User: The site on this ribonuclease P protein component mixes positive charges with exposed nonpolar helical surface. How does a nanobody accommodate both?

Target: MTEQALKLARITKRPDYLAVAGTRRKWVTPSFILQAMPGEGDSPPRAGFTVSKKVGKAVIRSRARRRLKEACRAILPQYGQAGWTYVLVGRPSSVEYDFVKMQADMKWALAKLHAGADLNSGKPQKTPQKSYKNRGNA

Starting nanobody: EVQLVESGGGLVQPGRSLTLSCAASGFKLIRPAMGWYRQAPGKQRELVAAIDDDYTKYADSVKGRFTISRDNAKNSIYLQMNSLRPEDTALYYCAAFVFKISVIYWGQGTQVTVSS

A model of the two together, with the target as the first chain:
Amino acid sequence: MTEQALKLARITKRPDYLAVAGTRRKWVTPSFILQAMPGEGDSPPRAGFTVSKKVGKAVIRSRARRRLKEACRAILPQYGQAGWTYVLVGRPSSVEYDFVKMQADMKWALAKLHAGADLNSGKPQKTPQKSYKNRGNA
Amino acid sequence: EVQLVESGGGLVQPGRSLTLSCAASGFKLIRPAMGWYRQAPGKQRELVAAIDDDYTKYADSVKGRFTISRDNAKNSIYLQMNSLRPEDTALYYCAAFVFKISVIYWGQGTQVTVSS
């Protein structure tokens, strides 16, 4: 029997995070945001994790990050696409959200992003870039 | 207030060179990862190159022709574009990523047109 599950790699360099964020391809779930950068080839899917300091103190952020990593290790090897790179962005609820539901949400978000859907799907690529103003996010 | 200001775009003939510059300001005590994206008409915005300290990343389509560099003293990045081709025609955007708050900032873009 040939194993079909993909191995999972991680990104660690900030330019890789910039690359994924810059695609503006994302899907929002109750407990995380999934960003994706399409790719080709047979390289293992790669994943990165961010939790903003605005989410909470260091202990809270570490717990959120750990839970996202654990969910990702359970889901991405089977449901991620080779050559693609993903970033999971923590939300305040990442800390306490039901883990089984988090995994289910991750499967759904991956399916949507692989089909080309996202919160900005269908918008023209020439959509004017927003202003220079720094806008804080809650 | 964070600002990214691009310059250096223009009309050039195929095979020629051009250097883009991006000056960053408003990043107090933080040095973001920075890079260049481009968007041609009717296409999605795509990464061209990114830099953080000594690490660089390039799109396959520009490797060997384009070089990204950074001058930390001036809070600026540069993109040296050699052997330009018509398919490099696009609006080039400077971008900066602040990892600790998970935010990407964009400039307004500078146009590069490669045409006979």

Reply: It has to cover nonpolar surface without stranding charged groups away from water or a partner. All structures and binding changes here are computed, not measured. Numbering is sequential along each chain, not by an antibody scheme, and the parent is the best design so far.

User: Binder Tyr55 in CDR2 touches target Lys13 and Pro15; Phe99 in CDR3 touches target Arg14, Tyr17 and Thr50. What do Y55Q and F99Q do to complex formation?

Reply: It is predicted to be strongly disfavoured, with no reliable pose. Removing both rings probably costs packing.

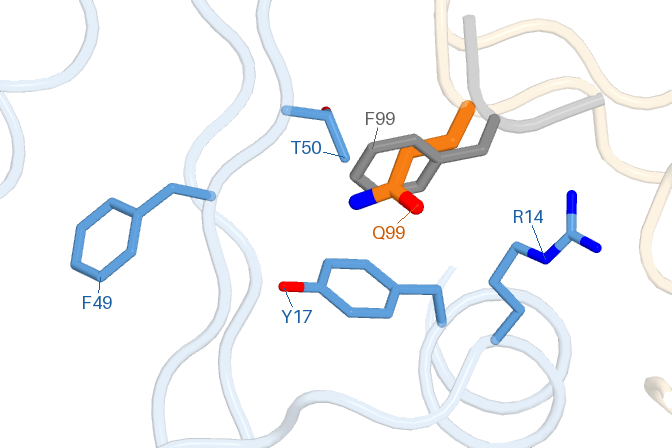
F99Q near target Arg14, Tyr17 and Thr50, with the old side chain gray, the new orange and the target blue. Here and below, any dashes link polar atoms that lie close in one sampled model; a bond that most other predictions lack is treated as absent in the text.

User: Binder Ala50 in CDR2 meets target Pro15, and Ile104 in CDR3 meets target Ala21. With A50I and I104V, does binding drop?

Reply: Yes, predicted binding drops sharply. No dependable structure emerges, though both contacts may be sensitive to size.

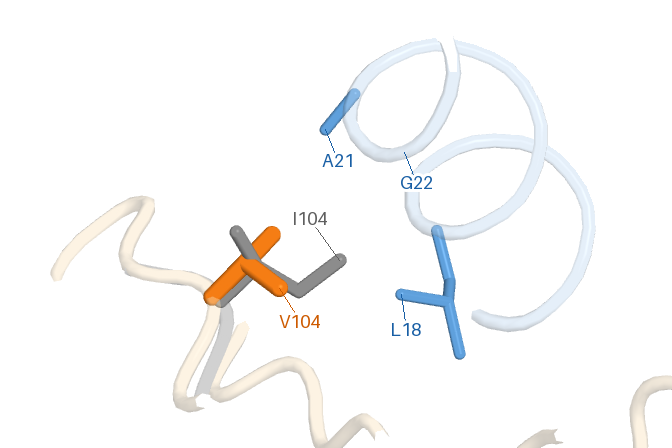
I104V near target Leu18 and Ala21.

User: Binder Lys100 in CDR3 lies against the like-charged target Lys53, their backbones hydrogen-bonded. Does K100Q with I104W hurt or help?

Reply: It hurts predicted binding badly, leaving the pose uncertain. Tryptophan may be too bulky beside target Ala21.

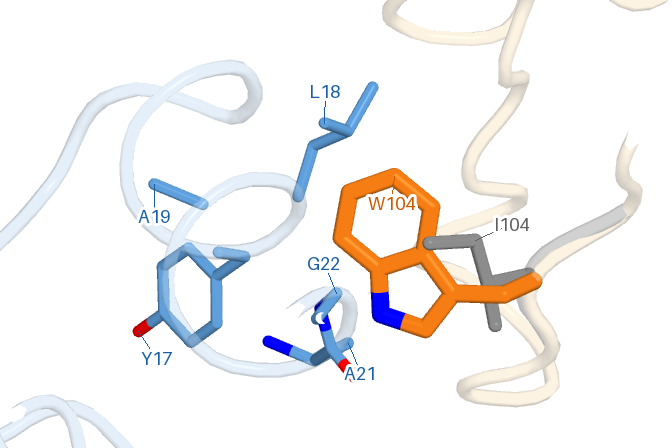
I104W overlaid on the parent's pose, near target Leu18 and Ala21.

User: Binder Ile101 in CDR3 grazes target Ser52. Would Y55D with I101E bind any differently?

Reply: Yes, more strongly in the prediction, making this the parent. Asp55 keeps the tyrosine's contacts and adds a salt bridge to target Lys13, a plausible source of the gain. The pose shifts, costing a hydrogen bond and a salt bridge to target Arg14.

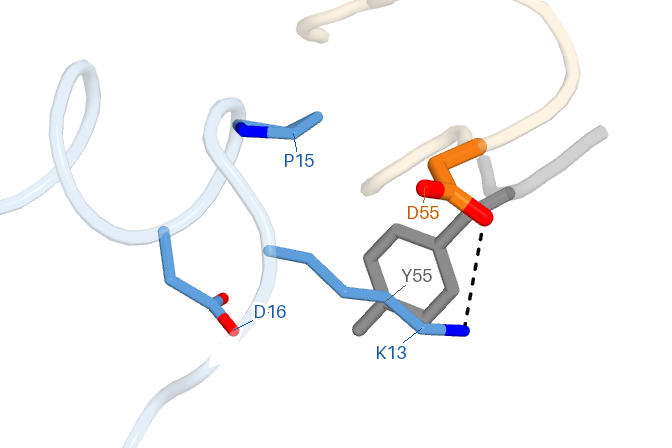
Y55D near target Lys13 and Pro15.

User: Binder Ile51 in CDR2 skims target Pro15. Does I51M with F99M lose affinity?

Reply: No, it gains predicted affinity, and both substitutions carry forward. Met99 rests on target Tyr17, and its backbone bonds to target Thr50. Another shift restores both lost bonds to target Arg14, which may explain the gain.

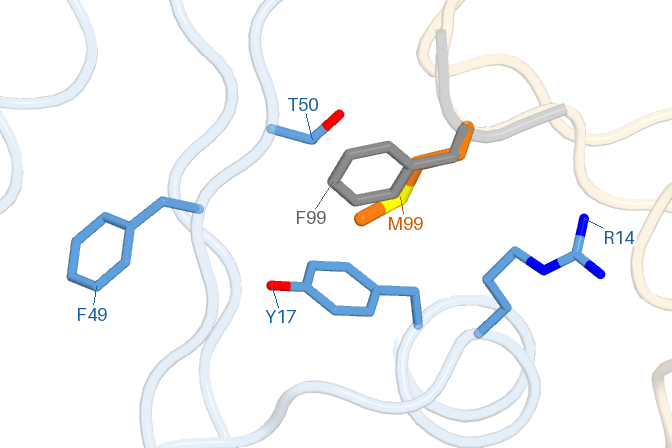
F99M near target Tyr17 and Thr50.

User: Binder Lys57 in CDR2 forms a salt bridge with target Asp16, touching target Ala19 and lying near target Arg46. Is A50V with K57W worse than the parent?

Reply: Yes, it is predicted to be far worse, without a trustworthy pose. Charge loss or crowding could be responsible.

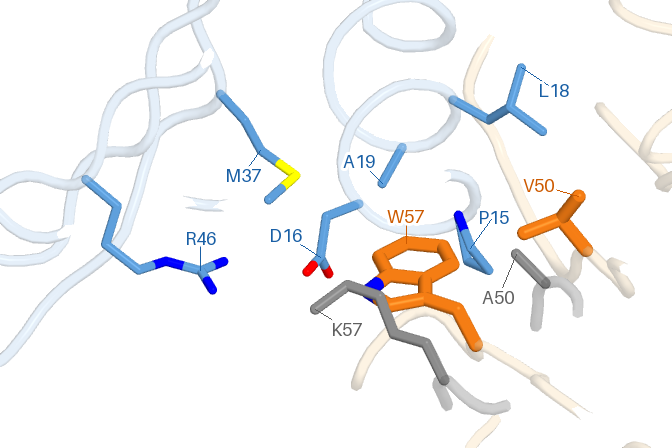
K57W and A50V near target Pro15, Asp16 and Ala19.

User: Returning to the contacts with target Tyr17 and Ala21, how do M99Q and I104V affect complex formation?

Reply: It is predicted to be heavily disfavoured. Gln99 keeps the backbone bond but leaves target Tyr17. Val104 touches target Leu18 and Ala21, while binder Phe97 loses Ala21. The helix is probably less well covered.

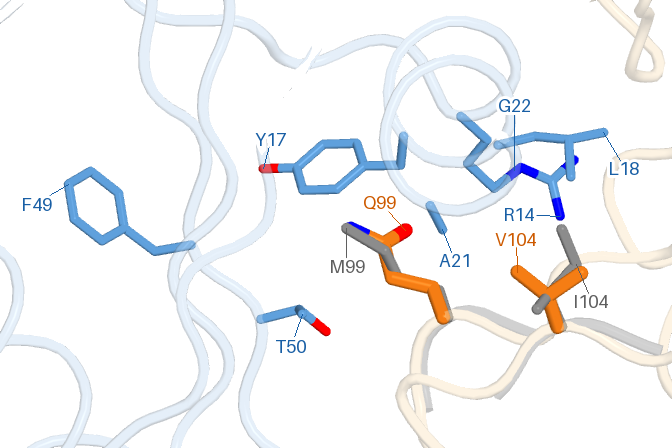
M99Q and I104V near target Tyr17, Leu18 and Ala21.

User: Binder Gly35 in CDR1 just reaches target Leu18. If I introduce G35S and M99I, does binding fall?

Reply: Yes, modelled binding falls steeply, and no pose is convincing. Isoleucine is still nonpolar, so its branching or serine's added bulk may interfere.

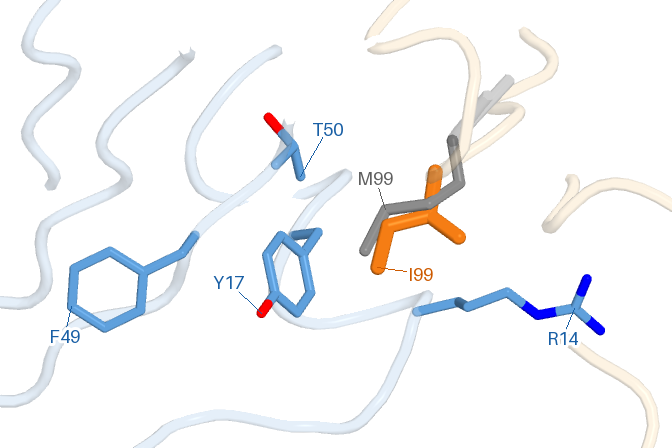
M99I near target Tyr17 and Thr50.

User: Binder Ser102 in CDR3 hydrogen-bonds to target Thr50 and the target Ser52 backbone. Does A50D with S102F help or hurt?

Reply: It is expected to hurt greatly, with the pose unresolved. Phenylalanine lacks serine's hydroxyl, and aspartate may bury charge against target Pro15.

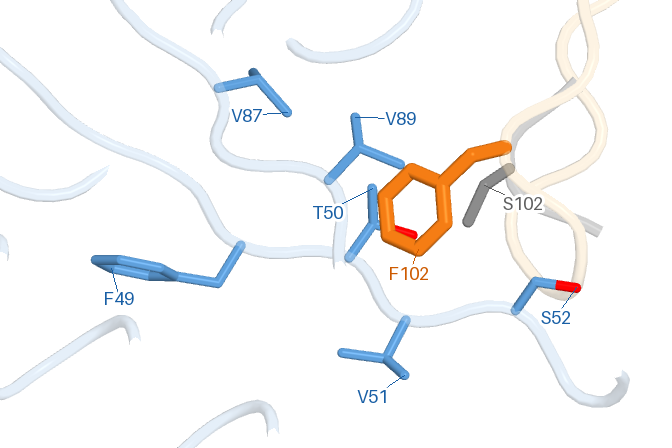
S102F overlaid on the parent's pose, near target Thr50 and Ser52.

User: Binder Asp53 in CDR2 brushes target Arg14, while Asp55 pairs with target Lys13. Would D53E and D55L change binding?

Reply: Yes, it is predicted to weaken. Glu53 gains a salt bridge to target Arg14, but Leu55 keeps only the packing. Alongside Y55D, this suggests that negative charge suits position 55, though neither trial isolates it.

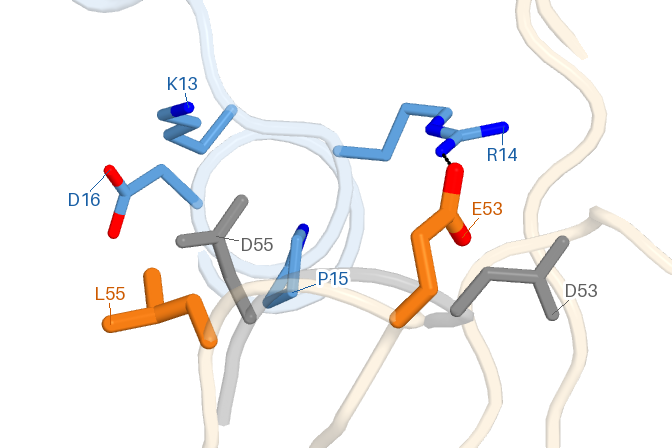
D55L and D53E near target Lys13, Arg14 and Pro15.

User: The backbone of binder Arg31 in CDR1 bonds to target Arg14, and Glu101 hardly meets target Ser52. Do R31K and E101P cost affinity?

Reply: Yes, much predicted affinity is lost. Lys31 retains the bond and Pro101 contacts target Lys53, but binder Tyr37 and Met99 each lose a hydrogen bond. Proline may distort CDR3.

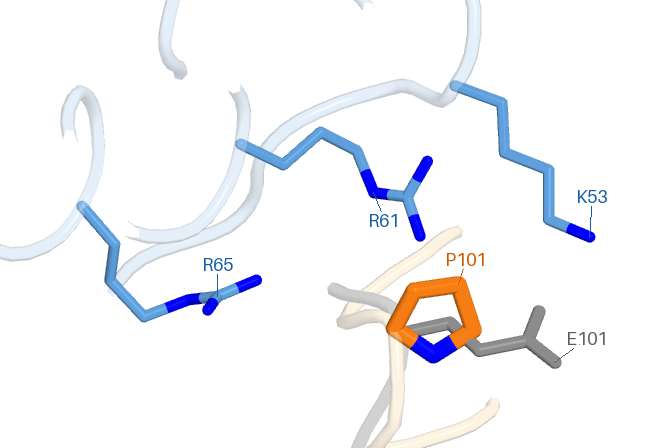
E101P near target Lys53, with the parent overlaid on the new pose.

User: Binder Tyr105, next to Ile104, has no lasting target contact. Is I104T with Y105M worse?

Reply: Yes, far worse by prediction. Met105 also finds no steady partner, Thr104 scarcely reaches target Leu18 and Ala21, and binder Phe97 loses Ala21. Threonine seems too small and polar for this patch.

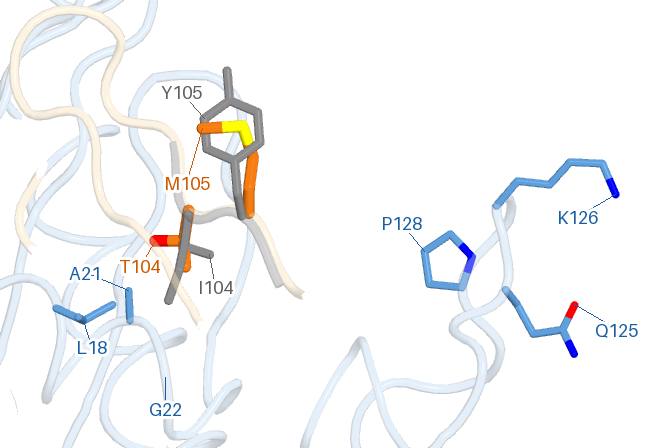
I104T and Y105M with target Leu18, Ala21 and Lys126.

User: Binder Met99 still sits on target Tyr17, and Lys100 on target Lys53. What do M99F and K100S do to complex formation?

Reply: It is predicted to be favoured, so this becomes the parent. Phe99 covers target Arg14 and Tyr17. Ser100 keeps the Lys53 contacts and adds a backbone bond to target Ser52, although binder Asp55 loses its salt bridge. Broader packing and less positive charge could both contribute.

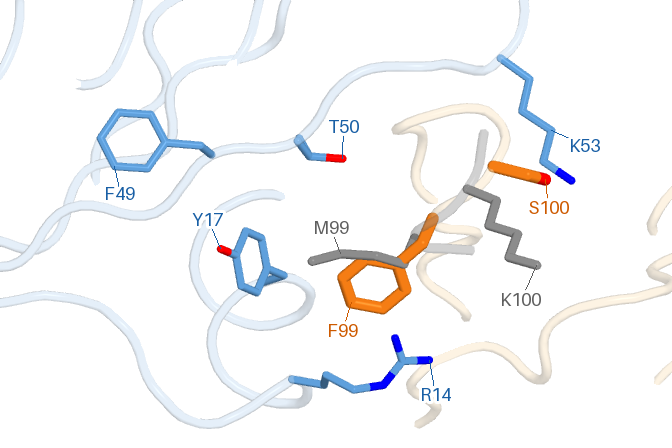
M99F and K100S near target Arg14, Tyr17 and Lys53.

User: If K57V and F99E replace that ring and the partner of target Asp16, does binding go down?

Reply: Yes, computed binding drops a long way. Val57 only grazes target Pro15, while Glu99 touches target Arg14 without a salt bridge and leaves target Tyr17. Lost pairing and lost packing may both matter.

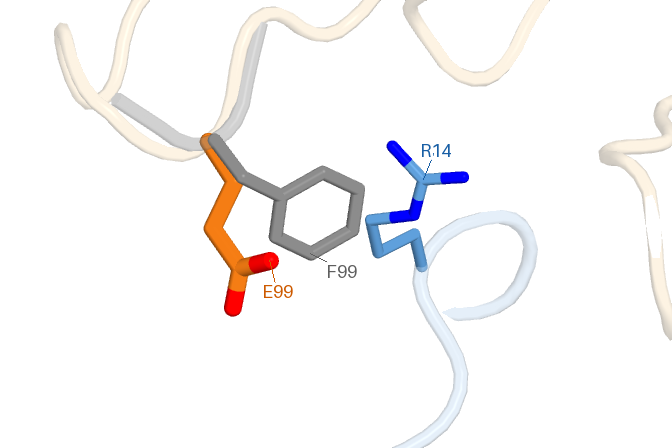
F99E near target Arg14, with the parent overlaid on the new pose.

User: Binder Ser100 bonds to target Ser52 and Lys53, and Ile104 now spans target Leu18 and Ala21. Does S100D with I104T hurt or help?

Reply: It hurts predicted binding severely. Asp100 keeps those bonds and adds a salt bridge to target Lys53, but Thr104 again makes little contact. The new pair apparently cannot replace that packing.

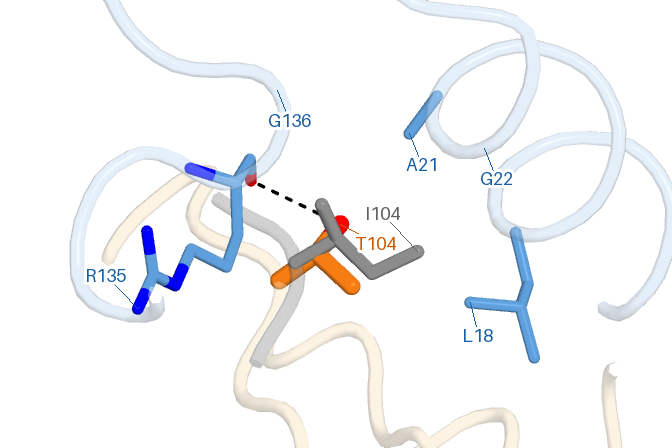
I104T near target Leu18 and Ala21.

User: Binder Ala33 in CDR1 lightly touches target Arg14, Pro15 and Leu18. Would A33W with F99D bind differently?

Reply: Yes, far more weakly in the prediction, with no settled pose. Tryptophan may crowd the helix, while aspartate cannot supply the ring's nonpolar surface.

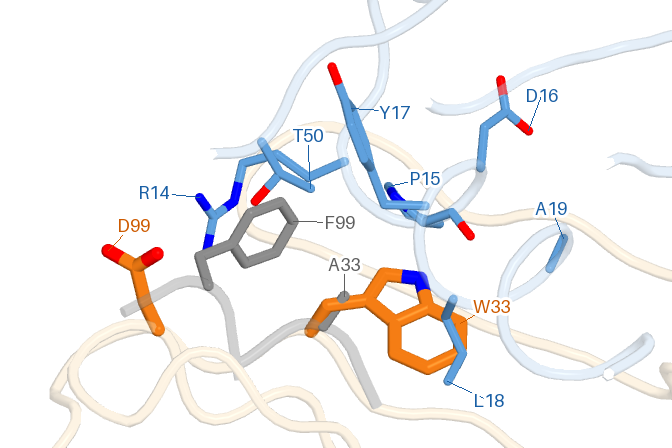
A33W and F99D overlaid on the parent's pose, near target Arg14, Tyr17 and Leu18.

User: Which design ranks highest?

Reply: The one carrying I51M, Y55D, K100S and I101E. It has a confidently modelled interface and is predicted to bind far better than the start.

Its sequence: EVQLVESGGGLVQPGRSLTLSCAASGFKLIRPAMGWYRQAPGKQRELVAAMDDDDTKYADSVKGRFTISRDNAKNSIYLQMNSLRPEDTALYYCAAFVFSESVIYWGQGTQVTVSS

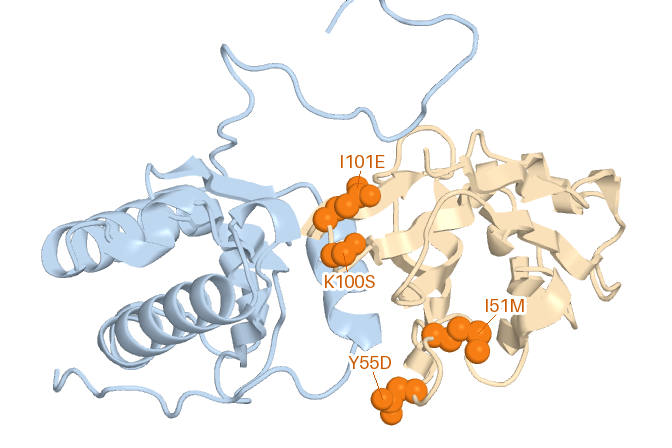
The final complex, with the target pale blue, the binder pale orange and side chains differing from the start as orange spheres.

User: What does this target want from a binder?

Reply: The predictions favour nonpolar cover over target Tyr17, Leu18 and Ala21, supplied by binder Phe97, Ile104, and phenylalanine or methionine at 99. Framework Tyr37 and Trp106, never varied, also contact this helix.

Around that core, they favour binder Asp52 paired with target Arg14, Asp55 near target Lys13, and Lys57 paired with target Asp16. Serines at binder 100 and 102 suit the hydrogen bonding along target Thr50 to Lys53.

They disfavour enlarging binder positions 33, 35 or 50, placing isoleucine or polar residues at 99 or proline at 101, and replacing Ile104. Because substitutions come in pairs, each preference is an inference, but negative charge seems most useful where it leaves the nonpolar packing intact.